User: What is the target, and where does the binder sit on it?
Target: MTLPGTPGPLATVLLAHEKARARAWKEKNTRALDVLLAPDFVEINALGRFSKKEVLKTLLPSLTLHEFIISDPRMVVASPDAAVLIYQCIEDITLKGQRIFGTFHVAAHYAKRENKWVLLVWQITPVSC
Starting binder: SAEALEDVKEAVRALARILKRIKELPRLTKKQRRAYRKQKAVLMRIGAEYLNGDGDGDDDDQRKAKKELFRSIAKLLRVLSSSSDDDDDD

Backbone model:
Amino acid sequence: MTLPGTPGPLATVLLAHEKARARAWKEKNTRALDVLLAPDFVEINALGRFSKKEVLKTLLPSLTLHEFIISDPRMVVASPDAAVLIYQCIEDITLKGQRIFGTFHVAAHYAKRENKWVLLVWQITPVSC
Amino acid sequence: SAEALEDVKEAVRALARILKRIKELPRLTKKQRRAYRKQKAVLMRIGAEYLNGDGDGDDDDQRKAKKELFRSIAKLLRVLSSSSDDDDDD
Repeated sequence: MTLPGTPGPLATVLLAHEKARARAWKEKNTRALDVLLAPDFVEINALGRFSKKEVLKTLLPSLTLHEFIISDPRMVVASPDAAVLIYQCIEDITLKGQRIFGTFHVAAHYAKRENKWVLLVWQITPVSC
Repeated sequence: SAEALEDVKEAVRALARILKRIKELPRLTKKQRRAYRKQKAVLMRIGAEYLNGDGDGDDDDQRKAKKELFRSIAKLLRVLSSSSDDDDDD
């Protein structure tokens, strides 16, 4: 059995995309983030629902991501062109001058468009208790 | 693999930075300081294994180490967020 404990090629690609997304957030690299996000991208988080434009122009400038550590990734394949990467993360942020540390569940919904994988929906939810 | 090992090292370094920032918070309670010390010890043990080049286990060992470290720090973060509802034994 070669599958358990070894991520498949797609899971490896999507995990690299999530690490690149986090790096773009840490660096406030709008161009790098723009490339990763679909034009119709939506983020859902504790502050609300944000379009790609709102993420790039409002959320990214107002929130500083200091650390983003991914653990226990799993992938759900919906079709050859649609997959969801699910993981836990530890997040260290500053928002409105307040430092917040937390553990979260993430669902990162990817779609393959024009032969490239782009992030379509990114949802983050606190781990209860 | 080289990728799995680097992933553990990056996690150790990032979580060490988080612990440093937690140590710098004003006015930790006695229970929070105790939790900090306990989980810092876990990070130091795993860090010594992997940052000093002694951690050469297979990919499963490396993933398990990262998961243990992650869970350890997640426990600390929960204690930090529960100041009024702290059920810690001490």

Advisor: The target is a DUF4440 domain-containing protein from Euryarchaeota. Its site lies mostly on strands, with hydrophobic Ile69, Ile90 and Phe101 alongside acidic Glu67 and Asp92. The 90-residue minibinder meets it with helices 1 and 3. All structures and outcomes here are computed predictions, with no laboratory measurement behind them.

User: For the first trial, does binding go down after p.Ser84Gln?

Advisor: No, predicted binding stays about level. Neither serine nor glutamine at this binder loop position keeps in contact with the target. The starting design remains the running best.

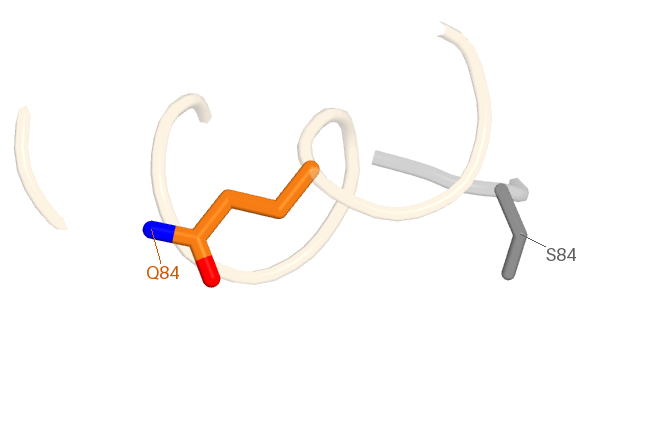
p.Ser84Gln is shown with the old side chain gray and the new one orange; target residues, blue in these close-ups, are too distant to appear. The close-ups each come from a single predicted structure, whose polar contacts are dashed; the text follows the consensus of the predictions, so the two can differ.

User: Is p.Leu77His a tighter or a looser binder than the running best?

Advisor: Far looser, by prediction. Leu77 on helix 3 rests against the target's Ile90, Phe101 and Gly102. Histidine adds a hydrogen bond to the Phe101 backbone but leaves Ile90, while binder Arg63 and Lys67 lose their links to target Gly5 and Asp72. The new bond probably cannot repay those losses.

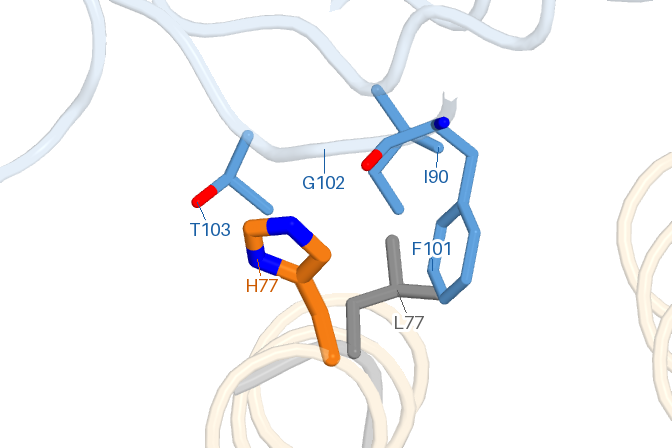
p.Leu77His is shown with target Ile90, Phe101, Gly102 and Thr103.

User: What happens to binding with p.Asp7Gly?

Advisor: It is predicted to get much weaker. Asp7 on helix 1 forms a salt bridge with target Lys19, and the variant cannot be placed reliably. Glycine removes the charge and tends to destabilize helices, so either effect may contribute.

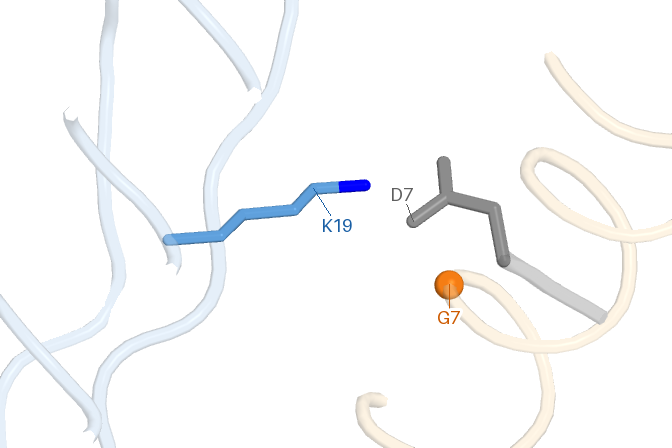
p.Asp7Gly is shown with target Lys19.

User: Is p.Leu15His expected to enhance or reduce affinity?

Advisor: It is expected to reduce it sharply. Leu15 on helix 1 touches target Ile69 and Ile90, whereas histidine keeps only Ile69. Binder Asp7 also loses its salt bridge, Arg63 its hydrogen bond, and Ile18 its contact with target Asp92. A polar ring seems a poor match for these isoleucines.

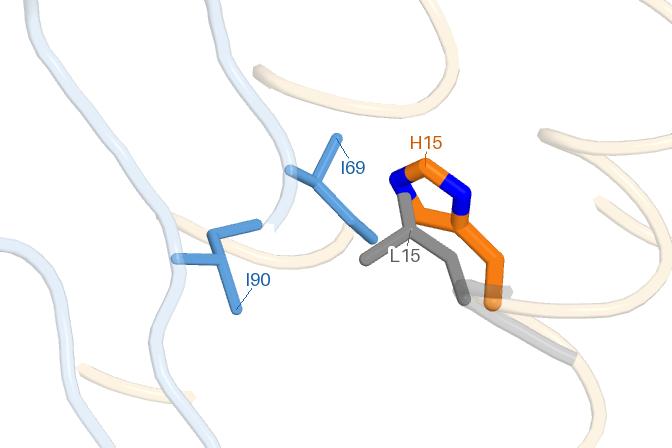
p.Leu15His is shown with target Ile69 and Ile90.

User: After p.Arg21His, does binding go down?

Advisor: Yes, predicted binding falls a long way. Arg21 on helix 1 bridges to target Glu67 and Asp92 and lies against His66 and Arg99, despite the latter's positive charge. The variant has no dependable docking, plausibly because histidine is shorter and mostly neutral.

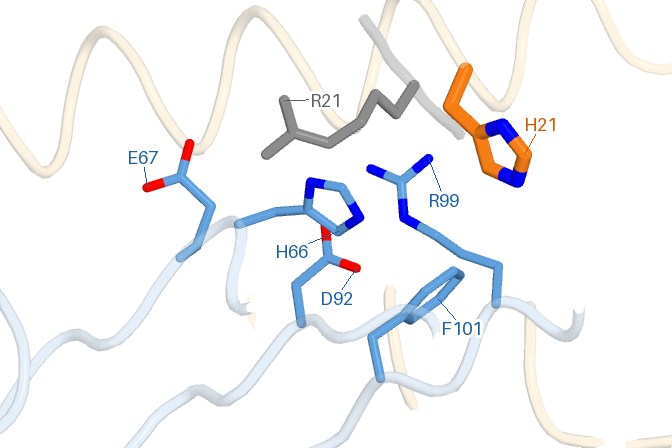
p.Arg21His is shown with target His66, Glu67, Asp92, Arg99 and Phe101.

User: Is p.Ala14Lys/p.Arg17Asp/p.Arg21Ser tighter or looser?

Advisor: Much looser in the prediction, with its placement uncertain. On helix 1, the original Ala14 touches target Ile69, and both arginines pair with Glu67. Removing them and adding an acid likely spoils the charge match, though the blame cannot be assigned to one substitution.

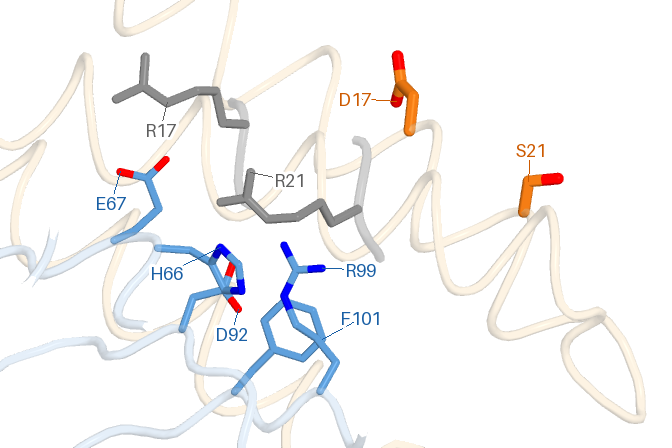
p.Arg17Asp and p.Arg21Ser are laid onto the earlier pose, near target Glu67, Asp92 and Arg99.

User: What happens if we go with p.Phe70Tyr?

Advisor: Modelled binding gets much weaker. Phe70 on helix 3 nestles among target Ile69, Ser71, Gln88, Cys89, Ile90 and Thr103. Tyrosine retains only Ser71, Cys89 and Ile90, suggesting that this spot accommodates an extra hydroxyl poorly.

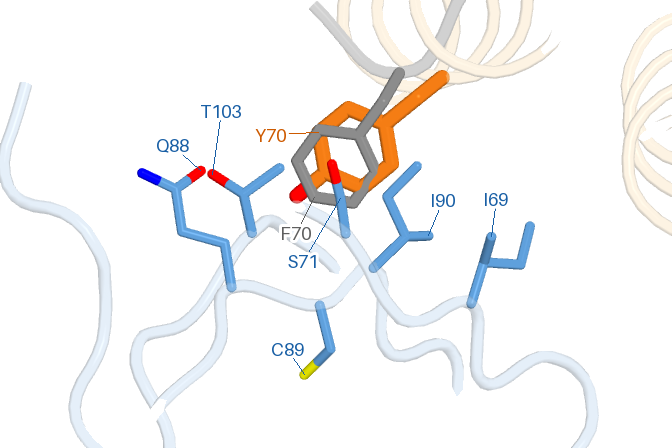
p.Phe70Tyr is shown with target Ile69, Ser71, Gln88, Cys89, Ile90 and Thr103.

User: Should p.Arg17Glu enhance or reduce affinity?

Advisor: A large reduction is expected. Binder Arg17 forms a salt bridge with target Glu67, and reversing its charge leaves no trustworthy complex. Repulsion between the glutamates is a likely cause.

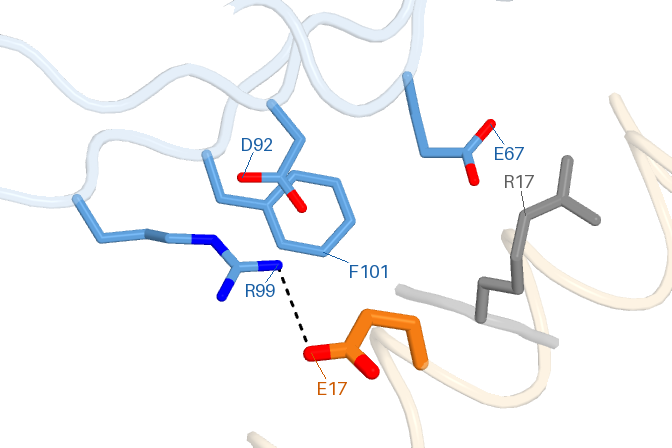
p.Arg17Glu is shown with target Glu67, Asp92, Arg99 and Phe101.

User: Does binding drop after p.Ile18Met/p.Arg21Gln/p.Phe70Leu?

Advisor: Yes, it is predicted to drop steeply, and the binder's position becomes unclear. Ile18 on helix 1 ordinarily touches target Glu67, Asp92 and Phe101. Its branched side chain goes along with the charge at 21 and the ring at 70, so their effects cannot be separated.

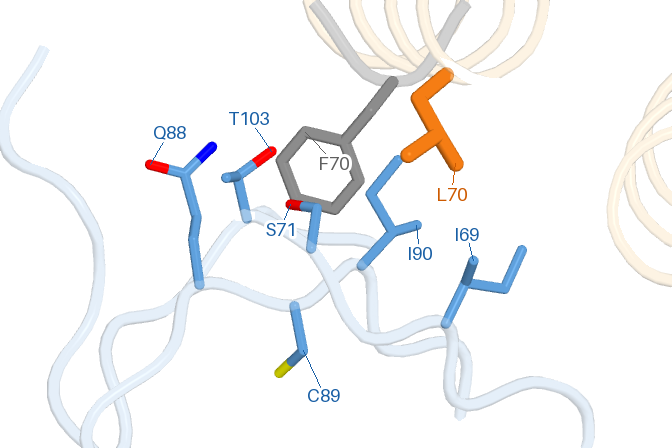
p.Phe70Leu is shown with target Ile69, Ser71, Gln88, Cys89, Ile90 and Thr103.

User: Relative to the running best, is p.Arg21Tyr tighter or looser?

Advisor: It is modelled as far looser, without a reliable bound arrangement. Tyrosine offers bulk but cannot form salt bridges with target Glu67 and Asp92. Together with histidine's result, this suggests that binder position 21 needs a long, positive side chain.

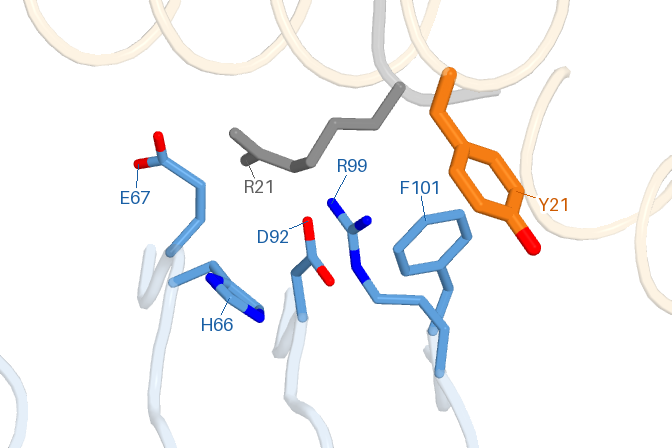
p.Arg21Tyr is shown with target His66, Glu67, Asp92, Arg99 and Phe101.

User: What does p.Asp7Glu do to binding?

Advisor: Predicted binding weakens greatly. Glutamate keeps the charge that pairs binder Asp7 with target Lys19, yet no convincing complex emerges. Side-chain length may matter too, but there are no dependable new contacts to confirm that.

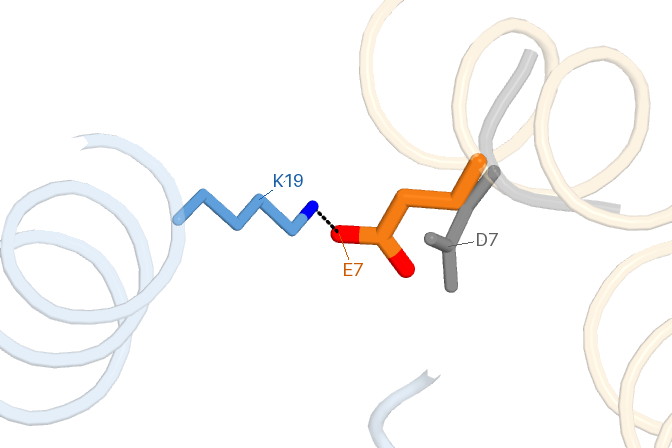
p.Asp7Glu is shown with target Lys19.

User: Is p.Arg71Asp expected to enhance or reduce affinity?

Advisor: It is expected to enhance it, and this variant becomes the running best. Neither residue at this helix 3 position holds a contact with the target, so contacts do not explain the gain. A change in the helix's charge balance is one possibility.

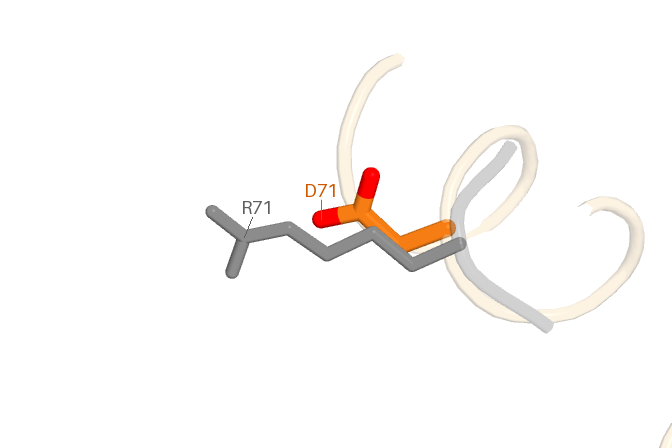
p.Arg71Asp is shown with no target residue near enough to draw.

User: After p.Leu43Tyr/p.Gly57Thr/p.Leu77Tyr, does binding go down?

Advisor: No, predicted binding goes up, and all three join Asp71 in the running best. Binder positions 43, on helix 2, and 57, in a loop, make no lasting target contact before or after. Tyr77 gives up target Gly102 but keeps Ile90 and Phe101 and hydrogen-bonds to Asp92. Unlike histidine, it seems able to cover the hydrophobic patch while reaching its polar edge.

Packing also shifts toward helix 3: binder Ile73, Ala74 and Ser81 gain target Ile69, Ile90 and Phe101 respectively, while Ala14 and Leu15 leave the isoleucines. Tyr77 is a plausible contributor, but no variant isolates it.

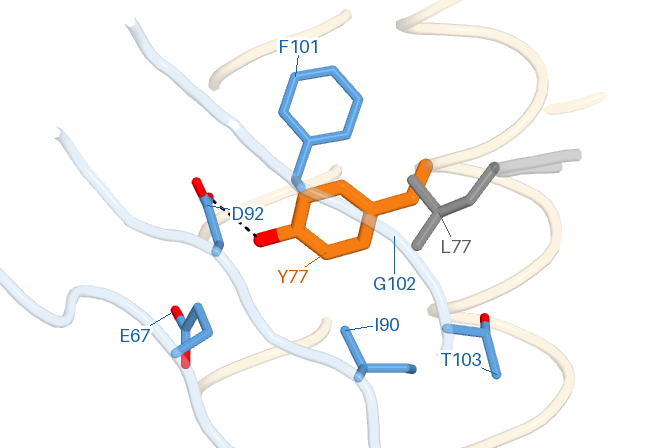
p.Leu77Tyr is shown with target residues including Ile90, Asp92 and Phe101.

User: Is p.Lys66Asn tighter or looser than that design?

Advisor: Looser, by prediction. Lys66 on helix 3 hydrogen-bonds to the backbone of target Ile70, and asparagine loses that bond, probably for lack of reach. Binder Ala14 regains target Ile69, apparently without making up the difference.

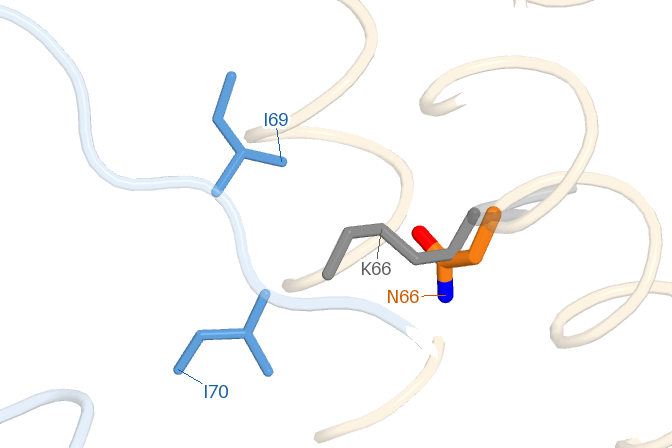
p.Lys66Asn is shown with target Ile69 and Ile70.

User: What happens with p.Ala11Lys/p.Asn52Ser/p.Ser84Gln?

Advisor: Computed binding gets much weaker. Ala11 on helix 1 has no stable target contact, while lysine reaches target Ile69 and hydrogen-bonds to the Ile70 backbone. Binder loop positions 52 and 84 remain unengaged. The binder also docks differently, so the new contacts may come at the expense of the overall fit.

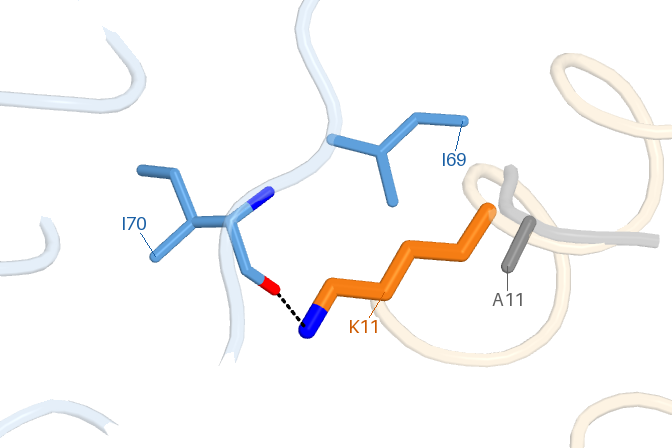
p.Ala11Lys is shown with target Ile69 and Ile70.

User: Would p.Ser84Gln alone enhance or reduce the running best's affinity?

Advisor: It is expected to do neither, and is not kept. This loop position again has no persistent target contact, which suggests that the preceding loss comes from the other substitutions or the combination.

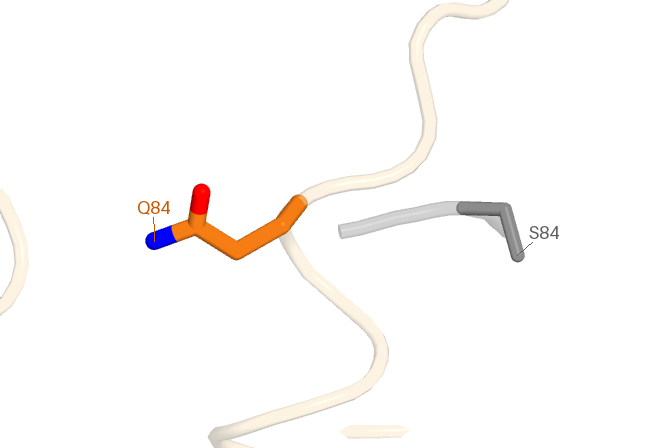
p.Ser84Gln is shown with the old binder laid onto the new pose and no target residue nearby.

User: Does binding go down after p.Ala4Leu/p.Lys66Asn/p.Ser81Lys?

Advisor: Yes, the predicted fall is large. Position 4 on helix 1 stays unengaged, Asn66 again loses the bond to target Ile70, and Lys81 touches target Phe101 as serine does. The result is worse than with p.Lys66Asn alone, for reasons the contacts leave open.

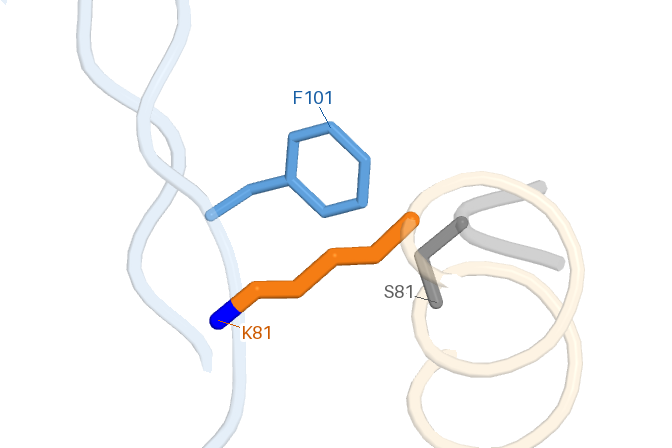
p.Ser81Lys is shown with target Phe101.

User: Is p.Glu3Leu/p.Glu10Leu/p.Arg21Leu tighter or looser?

Advisor: It is predicted to be far looser, with no clear placement. On helix 1 of the running best, Glu3 only grazes target Lys19, Glu10 has no regular target partner, and Arg21 bridges to target Asp92. Losing that bridge would fit the other results at 21, although the other leucines may contribute.

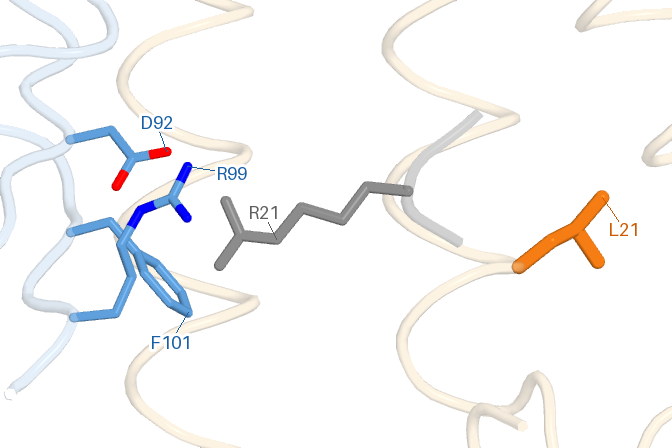
p.Arg21Leu is laid onto the earlier pose, with target Asp92, Arg99 and Phe101.

User: Which design is best overall?

Advisor: The one carrying p.Leu43Tyr/p.Gly57Thr/p.Arg71Asp/p.Leu77Tyr. It is predicted to bind far better than the start, with a confidently modelled interface.
Its sequence: SAEALEDVKEAVRALARILKRIKELPRLTKKQRRAYRKQKAVYMRIGAEYLNGDGDTDDDDQRKAKKELFDSIAKLYRVLSSSSDDDDDD

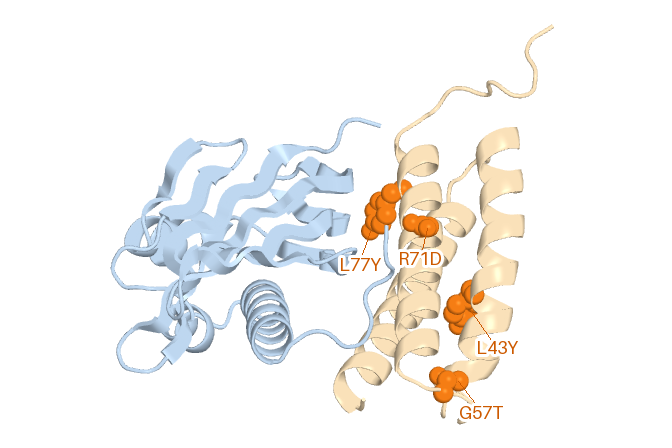
The whole complex is shown with the target pale blue, the binder pale orange and the substituted side chains as orange spheres.

User: What does this target want from a binder?

Advisor: The predictions favor a hydrophobic face on helix 3, with Phe70, Ile73, Ala74, Tyr77 and Leu80, joined by Ser81, covering the target's Ile69, Ile90 and Phe101. Position 70 does best as phenylalanine. Position 77 accepts leucine or tyrosine, the latter also reaching target Asp92, though its benefit is seen only alongside other substitutions.

Around that face, they favor specific polar pairs: binder Asp7 with target Lys19, Arg17 with Glu67, and Arg21 with Asp92. Binder Arg63 and Lys66 supply long hydrogen-bond donors for the target backbone at Gly5 and Ile70. Aspartate is preferred to arginine at 71 despite lacking a target partner.

They argue against histidine at 15 or 77, tyrosine at 70, asparagine at 66, and replacing the arginine at 17 or 21. Even a change as small as aspartate to glutamate at 7 is predicted to be costly.